Side-chain replacements in a nanobody against a DUF1659 protein

The target is a DUF1659 domain-containing protein from Lacticaseibacillus, possibly a single domain of it.

Target sequence: MSRNITSQTIVYTLTDPENEAFKQVRRMNNVDPDAKDEELLAIGQAFAKLYPNAALTSTVLQQQAAIVA

Starting nanobody (VHH) binder: QVQLQESGGGLVQPGGSLRLSCAASGRTSSIDLDGWFRQAPGKGREFVASIITIGGYIDYTDSVKGRFTISRDNAKNTMYLQMNNLKPEDTATYYCARVDIDLRGPPPYVELHWGQGTQVTVSS

Folding the sequences together gives this model.
């Protein structure tokens, strides 16, 4: 019995502590199941760098899996 | 060390097409996040599209989905934005950006580079 990841999506949320109206959500579909957590977090930080005061405040990995015998 | 140069902007009628290019010089990292942003007069810089070298993930802002296509030619170290069915609201200065992601270096692992911008004007 095992779980086979059939799809995964990562959702990054960027906020600005000095501007409560600022919120950016970045969604990456079809994330490689072999991607490392460190790589995924670095990508989230890269998105935050594109805005002068943004912080990465949430990183959520969403997975679908099949249970197979 | 990384230098980005946009080209391909111009004046086009509504419904027209343009292809923007962003040529990068210098080679710095194993993971690159490349993107296009735009800024209309009096407004903030807005995300348009991005592409990541790992896995080839592509993202678009909702207002350009189905009309714009981002792509990359790794041999030429050049990113493209194909813009079809252009509308007056697409008028802006378009900037390319690259965030180098180097997990082998010391923190912070990321370094941001911007191009100088290219003007796109959609007007009859």
């Amino acid at each position: 019995m095992s779980r086979n990841i059939t799809s995964q999506t990562i959702v990054y949320t960027l906020t600005d502590p000095e501007n409560e109206a600022f919120k950016q959500v970045r969604r990456m579909n079809n994330v490689d199941p072999d991607a490392k957590d460190e790589e995924l977090l670095a990508i989230g930080q890269a998105f935050a760098k594109l805005y002068p005061n943004a912080a990465l405040t949430s990183t959520v990995l969403q997975q679908q899996a099949a249970i197979v015998a | 060390q990384v230098q980005l140069q946009e080209s391909g902007g111009g004046l086009v009628q509504p419904g027209g097409s343009l292809r923007l290019s962003c040529a990068a010089s210098g080679r710095t990292s194993s993971i690159d996040l490349d993107g296009w942003f735009r800024q209309a007069p009096g407004k903030g810089r807005e995300f348009v599209a991005s592409i990541i070298t790992i896995g080839g993930y592509i993202d678009y802002t909702d207002s350009v989905k189905g009309r714009f296509t981002i792509s990359r030619d790794n041999a030429k170290n050049t990113m493209y934005l194909q813009m079809n069915n252009l509308k007056p609201e697409d008028t802006a200065t378009y900037y390319c950006a690259r965030v180098d992601i180097d997990l082998r270096g010391p923190p912070p692992y990321v370094e941001l580079h911007w191009g100088q911008g290219t003007q796109v004007t959609v007007s009859s």

The site on the target comprises a strand from Gln24 to Asn29, a loop that includes Val31 and Asp32, and a helical face from Glu38 to Leu50, followed by Tyr51. Numbering is sequential along each chain and follows no antibody scheme.

However plausible they seem, all structures and binding effects here are computed, not measured. Each design is made from and compared with the reference, which is the starting nanobody until a better design takes over.

Problem. Is Y57H, in CDR2, predicted to weaken or strengthen the binder's association with the target?

Solution. Neither, so the reference stays. Tyr57 lies along target Met28 through Val31 and hydrogen-bonds to the backbone of Asn30, Val31 and Asp32. Histidine keeps the Met28 contact and bonds to the backbone of target Asn29 instead. A smaller polar ring apparently suffices. Elsewhere, binder Val110 reaches target Gln45, and binder Leu112 leaves target Leu50.

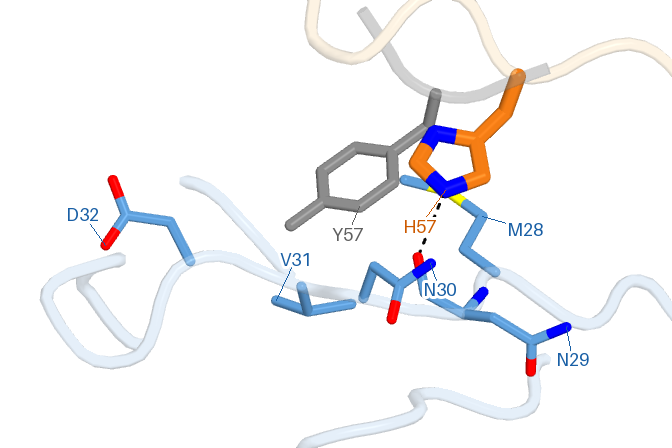
Y57H beside target Met28 through Asp32, with the old side chain in gray, the new one in orange and target residues in blue. Dashes in these pictures mark polar contacts in a single prediction; only those that persist from model to model count as bonds in the text.

Problem. Consider L112A, in CDR3. Does it raise, lower or preserve predicted binding?

Solution. It raises it greatly, and this design becomes the reference. Leu112 rests against target Leu50, whereas alanine only grazes target Lys49. Binder Tyr57 also loses its hold on target Asn29 and Asn30. These losses do not explain the gain, though a smaller side chain may let the binder settle more comfortably against the helix.

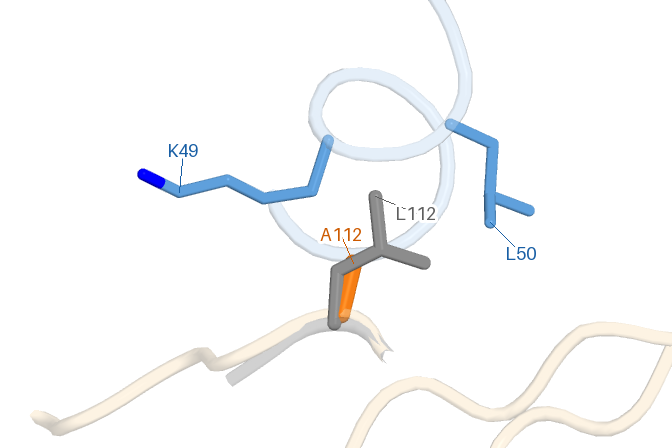
L112A with target Lys49 and Leu50.

Problem. If we introduce I31F, in CDR1, does predicted binding go down?

Solution. No, it goes up, and the reference now carries I31F+L112A. Ile31 hardly reaches target Glu39 and Ile43, while phenylalanine sits against both. The larger ring probably fills spare room, covering the hydrophobic isoleucine and the nonpolar stem of the glutamate.

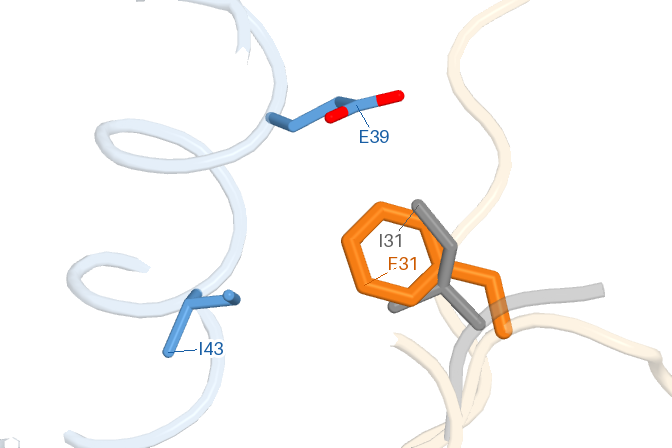
I31F with target Glu39 and Ile43.

Problem. How does A112W, in CDR3, affect modelled recognition of the target?

Solution. Recognition suffers badly, and the reference is unchanged. Ala112 sits just within reach of target Lys49 and Leu50. With tryptophan, no reliable bound arrangement emerges, so there are no new contacts to interpret. Since alanine also outperforms leucine, the likely lesson is that this end of the helix leaves little room for bulk.

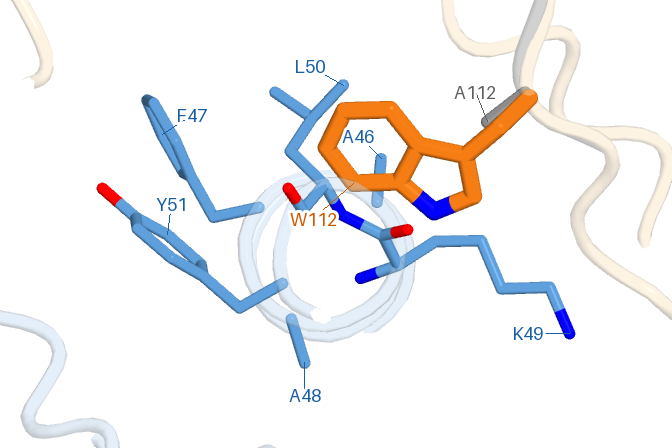
A112W laid onto the earlier design's pose, with target Ala46 through Tyr51.

Problem. If the Y57E variant of CDR2 were built, would it be expected to beat the reference?

Solution. Probably not; it is predicted to fall far short. In the reference, Tyr57 contacts target Met28 and Val31 and bonds to the Asp32 backbone. Glutamate touches Met28 and Asn29 and bonds to the Asn29 backbone, much as histidine does, so such a bond alone seems insufficient. Its negative charge may be unwelcome near target Asp32. Binder Ser50, Asp59 and Pro108 also lose interactions.

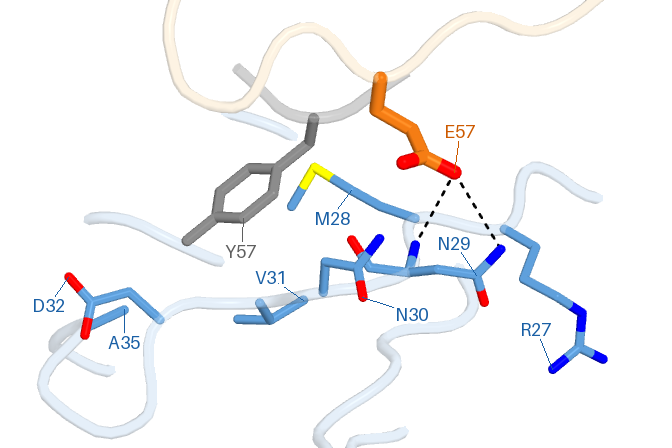
Y57E with target Arg27 through Asp32 and Ala35.

Problem. Relative to the reference, is I101E, in CDR3, predicted to bind more tightly or more loosely?

Solution. Much more loosely, so Ile101 stays. Isoleucine covers target Ile43 and Ala46, but glutamate finds no lasting partner. This nonpolar patch presumably cannot compensate a charged group for the water it would shed. The salt bridge from binder Asp59 to target Arg26 also disappears, and binder Pro108 and Val110 lose helix contacts.

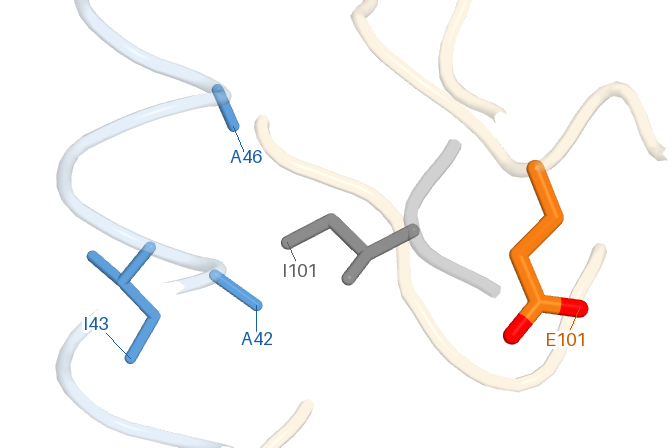
I101E with target Ala42, Ile43 and Ala46.

Problem. Does Y57M, in CDR2, weaken or strengthen the modelled association?

Solution. It weakens it, and the replacement is dropped. Methionine preserves tyrosine's contacts with target Met28 and Val31 but lacks the hydrogen bond to the Asp32 backbone. Binder Asp59 also loses its bond to the backbone of target Arg27. Hydrophobic contact seems to supply only part of what tyrosine offers.

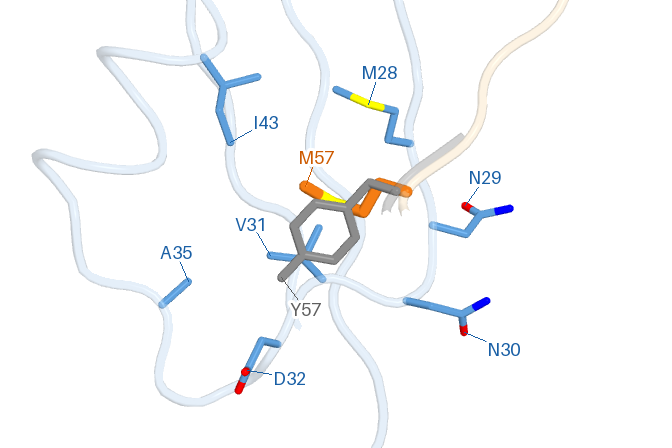
Y57M with target Met28 through Asp32, Ala35 and Ile43.

Problem. Consider Y57D at the same position. Is binding predicted to rise, fall or hold?

Solution. It falls sharply, and the reference stands. Aspartate retains only target Met28, giving up Val31 and the bond to the Asp32 backbone. Binder Phe31, Ser50 and Asp59 lose interactions too. Both acidic replacements fare worse than methionine, which points to negative charge as an added penalty.

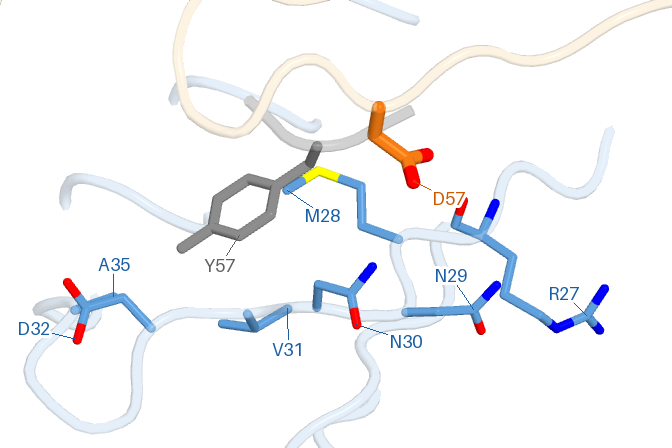
Y57D with target Arg27 through Asp32 and Ala35.

Problem. If we introduce L33S, in CDR1, does predicted binding go down?

Solution. Yes, it drops steeply, so Leu33 is kept. Leucine nestles against target Ala46 and Phe47, and the serine variant cannot be placed on the target with confidence. A small polar side chain probably leaves this hydrophobic stretch of helix poorly covered.

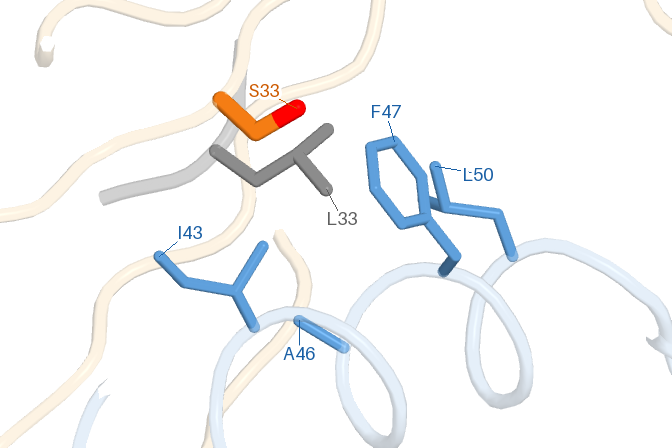
L33S with target Ile43, Ala46, Phe47 and Leu50.

Problem. What does I52M, in CDR2, do to predicted recognition?

Solution. Recognition suffers greatly, and Ile52 remains. Isoleucine spans target Met28 on the strand and Ile43 on the helix, whereas methionine holds only Ile43. Both side chains are hydrophobic, so shape probably matters, with the branched one better suited to bridging the two surfaces. The contact change alone hardly accounts for so large an effect.

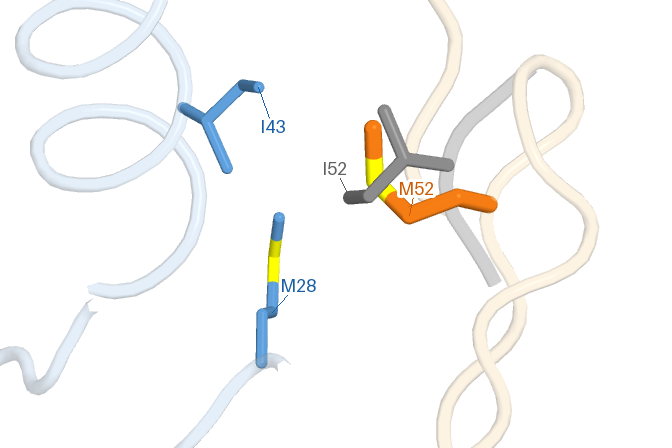
I52M with target Met28 and Ile43.

Problem. Assuming the Y57A variant of CDR2 were built, would its predicted binding beat the reference?

Solution. Probably not; it would fall short, and tyrosine stays. Alanine still touches target Met28 and Val31 but lacks the ring and the bond to the Asp32 backbone. It fares better than either acid, suggesting that trimming this side chain costs less than making it negative.

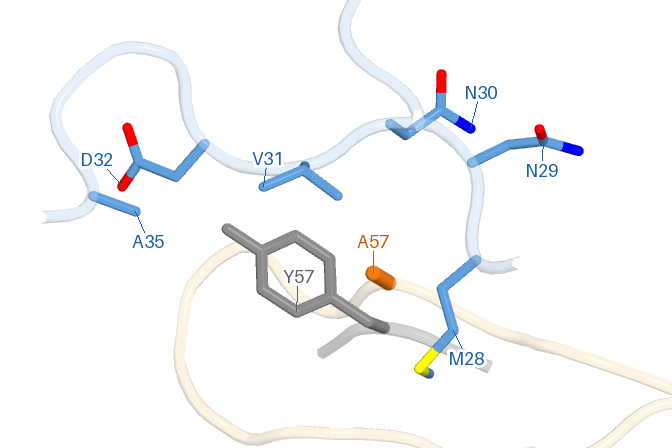
Y57A with target Met28 through Asp32 and Ala35.

Problem. Is V110L, in CDR3, modelled as a tighter or a looser binder than the reference?

Solution. Tighter, and the reference becomes I31F+V110L+L112A. Valine contacts target Ala46 and Lys49. Leucine keeps both and extends to Gln45, while binder Val99 gains contact with target Lys49. The extra length probably covers more of the helix, including the nonpolar stems of glutamine and lysine.

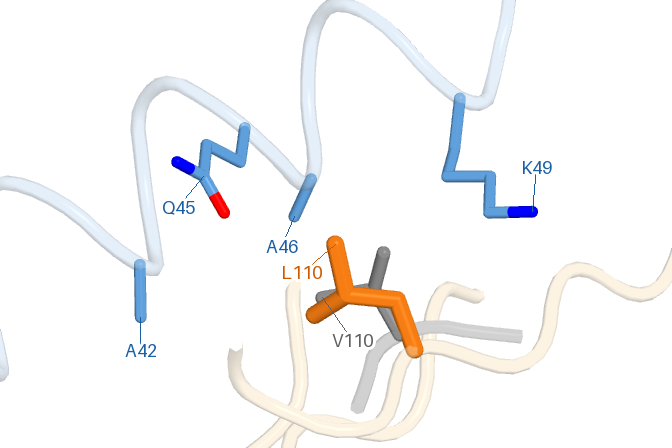
V110L with target Ala42, Gln45, Ala46 and Lys49.

Problem. Is L110I, in CDR3, expected to weaken or strengthen the association?

Solution. It is expected to weaken it, so leucine stays. Isoleucine keeps target Gln45, Ala46 and Lys49 and even adds Ala42. Nearby contacts reshuffle: binder Ile101 and Ala112 gain target Ala42 and Lys49 respectively, while binder Pro108 and Val99 lose them. Touching more residues need not mean fitting better. Branching next to the backbone, shared with valine, may suit this position less well.

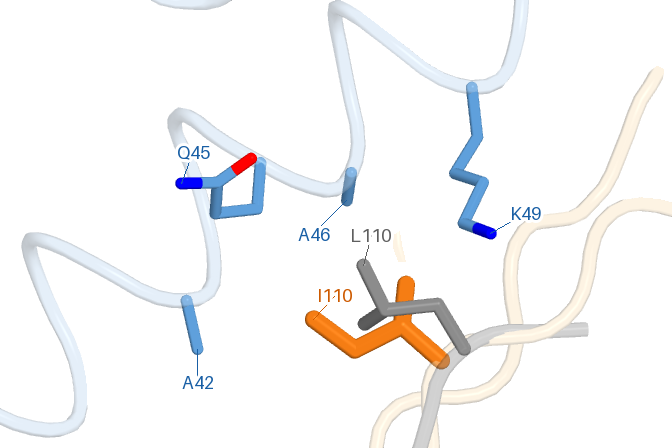
L110I with target Ala42, Gln45, Ala46 and Lys49.

Problem. Consider L110P at that position. Does it raise, lower or preserve computed binding?

Solution. It lowers it greatly, and the reference holds. Proline gives up leucine's contacts with target Gln45 and Ala46 and only brushes Lys49. Its short reach and constrained backbone may shift CDR3 and the binder's seating. Consistent with that, binder Phe31, Ile52 and Pro108 lose contacts, while Leu33 and Ile101 pick up others.

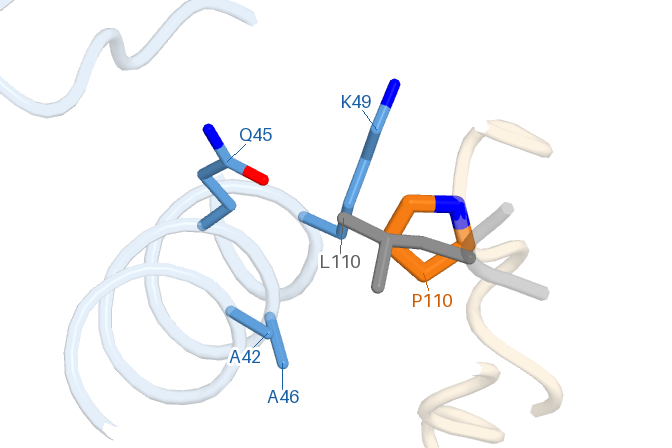
L110P with target Ala42, Gln45, Ala46 and Lys49.

Problem. If we introduce L33R, in CDR1, does modelled binding go down?

Solution. Yes, by a wide margin, so Leu33 again stays. Leucine lies against target Ala46 and Phe47, but arginine yields no trustworthy model of the complex. With both a small polar and a long charged replacement faring so poorly, this patch appears to need a hydrophobic partner.

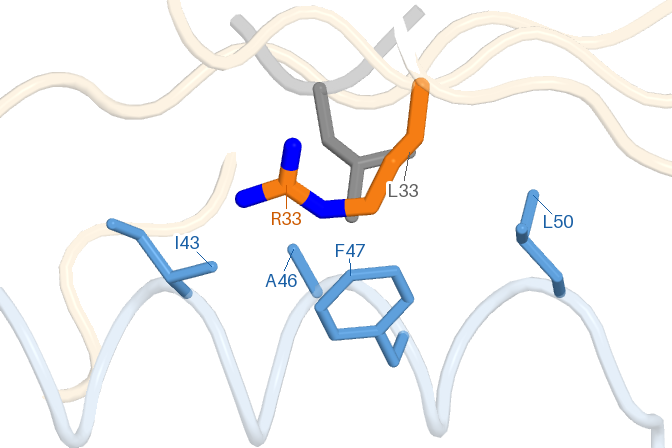
L33R with target Ile43, Ala46, Phe47 and Leu50.

Problem. How does L103F, in CDR3, affect predicted recognition of the target?

Solution. Recognition suffers, and the replacement is not kept. Leu103 touches target Glu39, and phenylalanine adds Ala42. Binder Ile101 also gains target Ala42, but binder Leu110 loses target Ala46. The ring may disturb how the rest of CDR3 lies along the helix, though the contacts leave the cause uncertain.

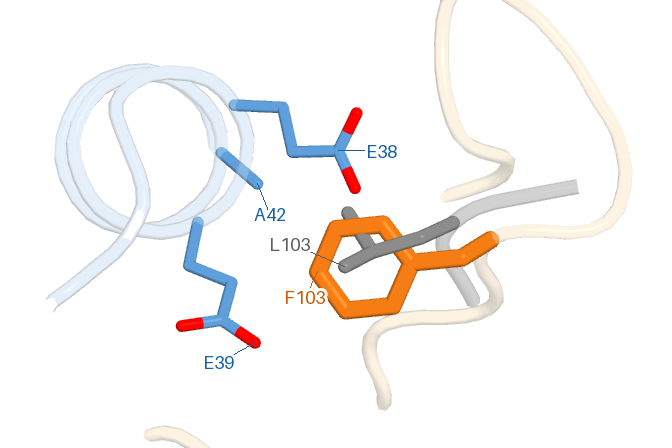
L103F with target Glu38, Glu39 and Ala42.

Problem. If the Y57L variant of CDR2 were built, would it be expected to outdo the reference?

Solution. Probably not; it is predicted to fall short. Leucine keeps target Val31 but loses Met28 and the bond to the Asp32 backbone, and binder Asp59 loses contact with target Arg27. As with methionine and alanine, a nonpolar side chain seems an incomplete substitute for a ring that can hydrogen-bond.

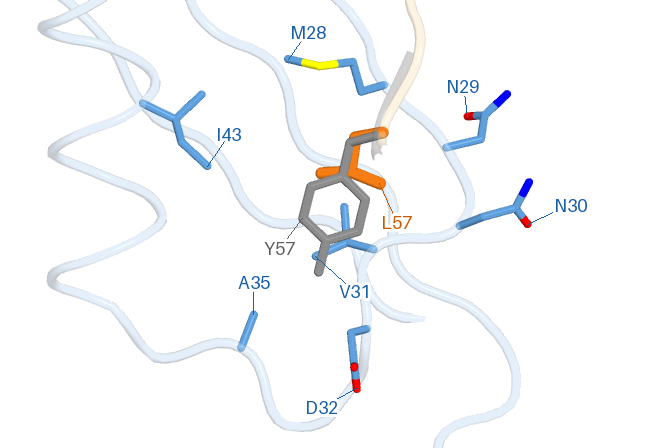
Y57L with target Met28 through Asp32, Ala35 and Ile43.

The best design overall is I31F+V110L+L112A. Its interface is modelled with confidence, and it is predicted to bind far better than the starting nanobody.

Final sequence: QVQLQESGGGLVQPGGSLRLSCAASGRTSSFDLDGWFRQAPGKGREFVASIITIGGYIDYTDSVKGRFTISRDNAKNTMYLQMNNLKPEDTATYYCARVDIDLRGPPPYLEAHWGQGTQVTVSS

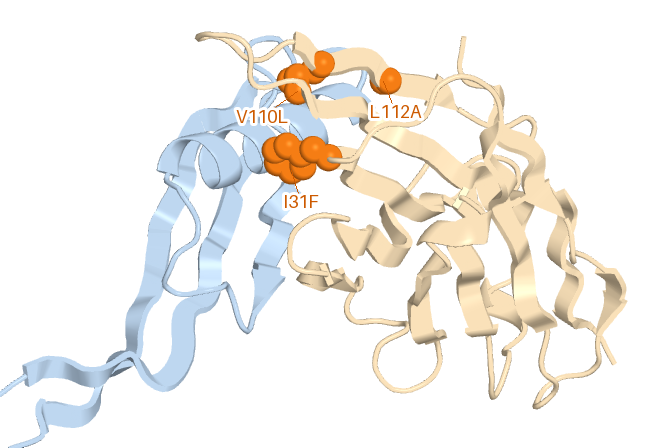
The whole final complex, with the target in pale blue, the binder in pale orange and the side chains that differ from the start as orange spheres.

The predictions favor well-fitted hydrophobic side chains along the target helix. Binder Leu33 covers target Ala46 and Phe47, binder Ile101 covers target Ile43 and Ala46, and binder Ile52 bridges target Ile43 and Met28. Phenylalanine is preferred at binder position 31, leucine at 103 and 110, and small alanine at 112. Binder Phe37, Val99 and Trp114 surround target Leu50, and binder Asp59 pairs with target Arg26, but these positions are untested.

Beside the target loop, the predictions favor a ring that can hydrogen-bond to backbone at binder position 57: tyrosine, or possibly histidine, which is tried only in the starting design. On the binder, they argue against acids at 57 and 101, polar or charged residues at 33, bulk at 112, proline at 110, and assuming that similar hydrophobic side chains are interchangeable at 52, 103 or 110.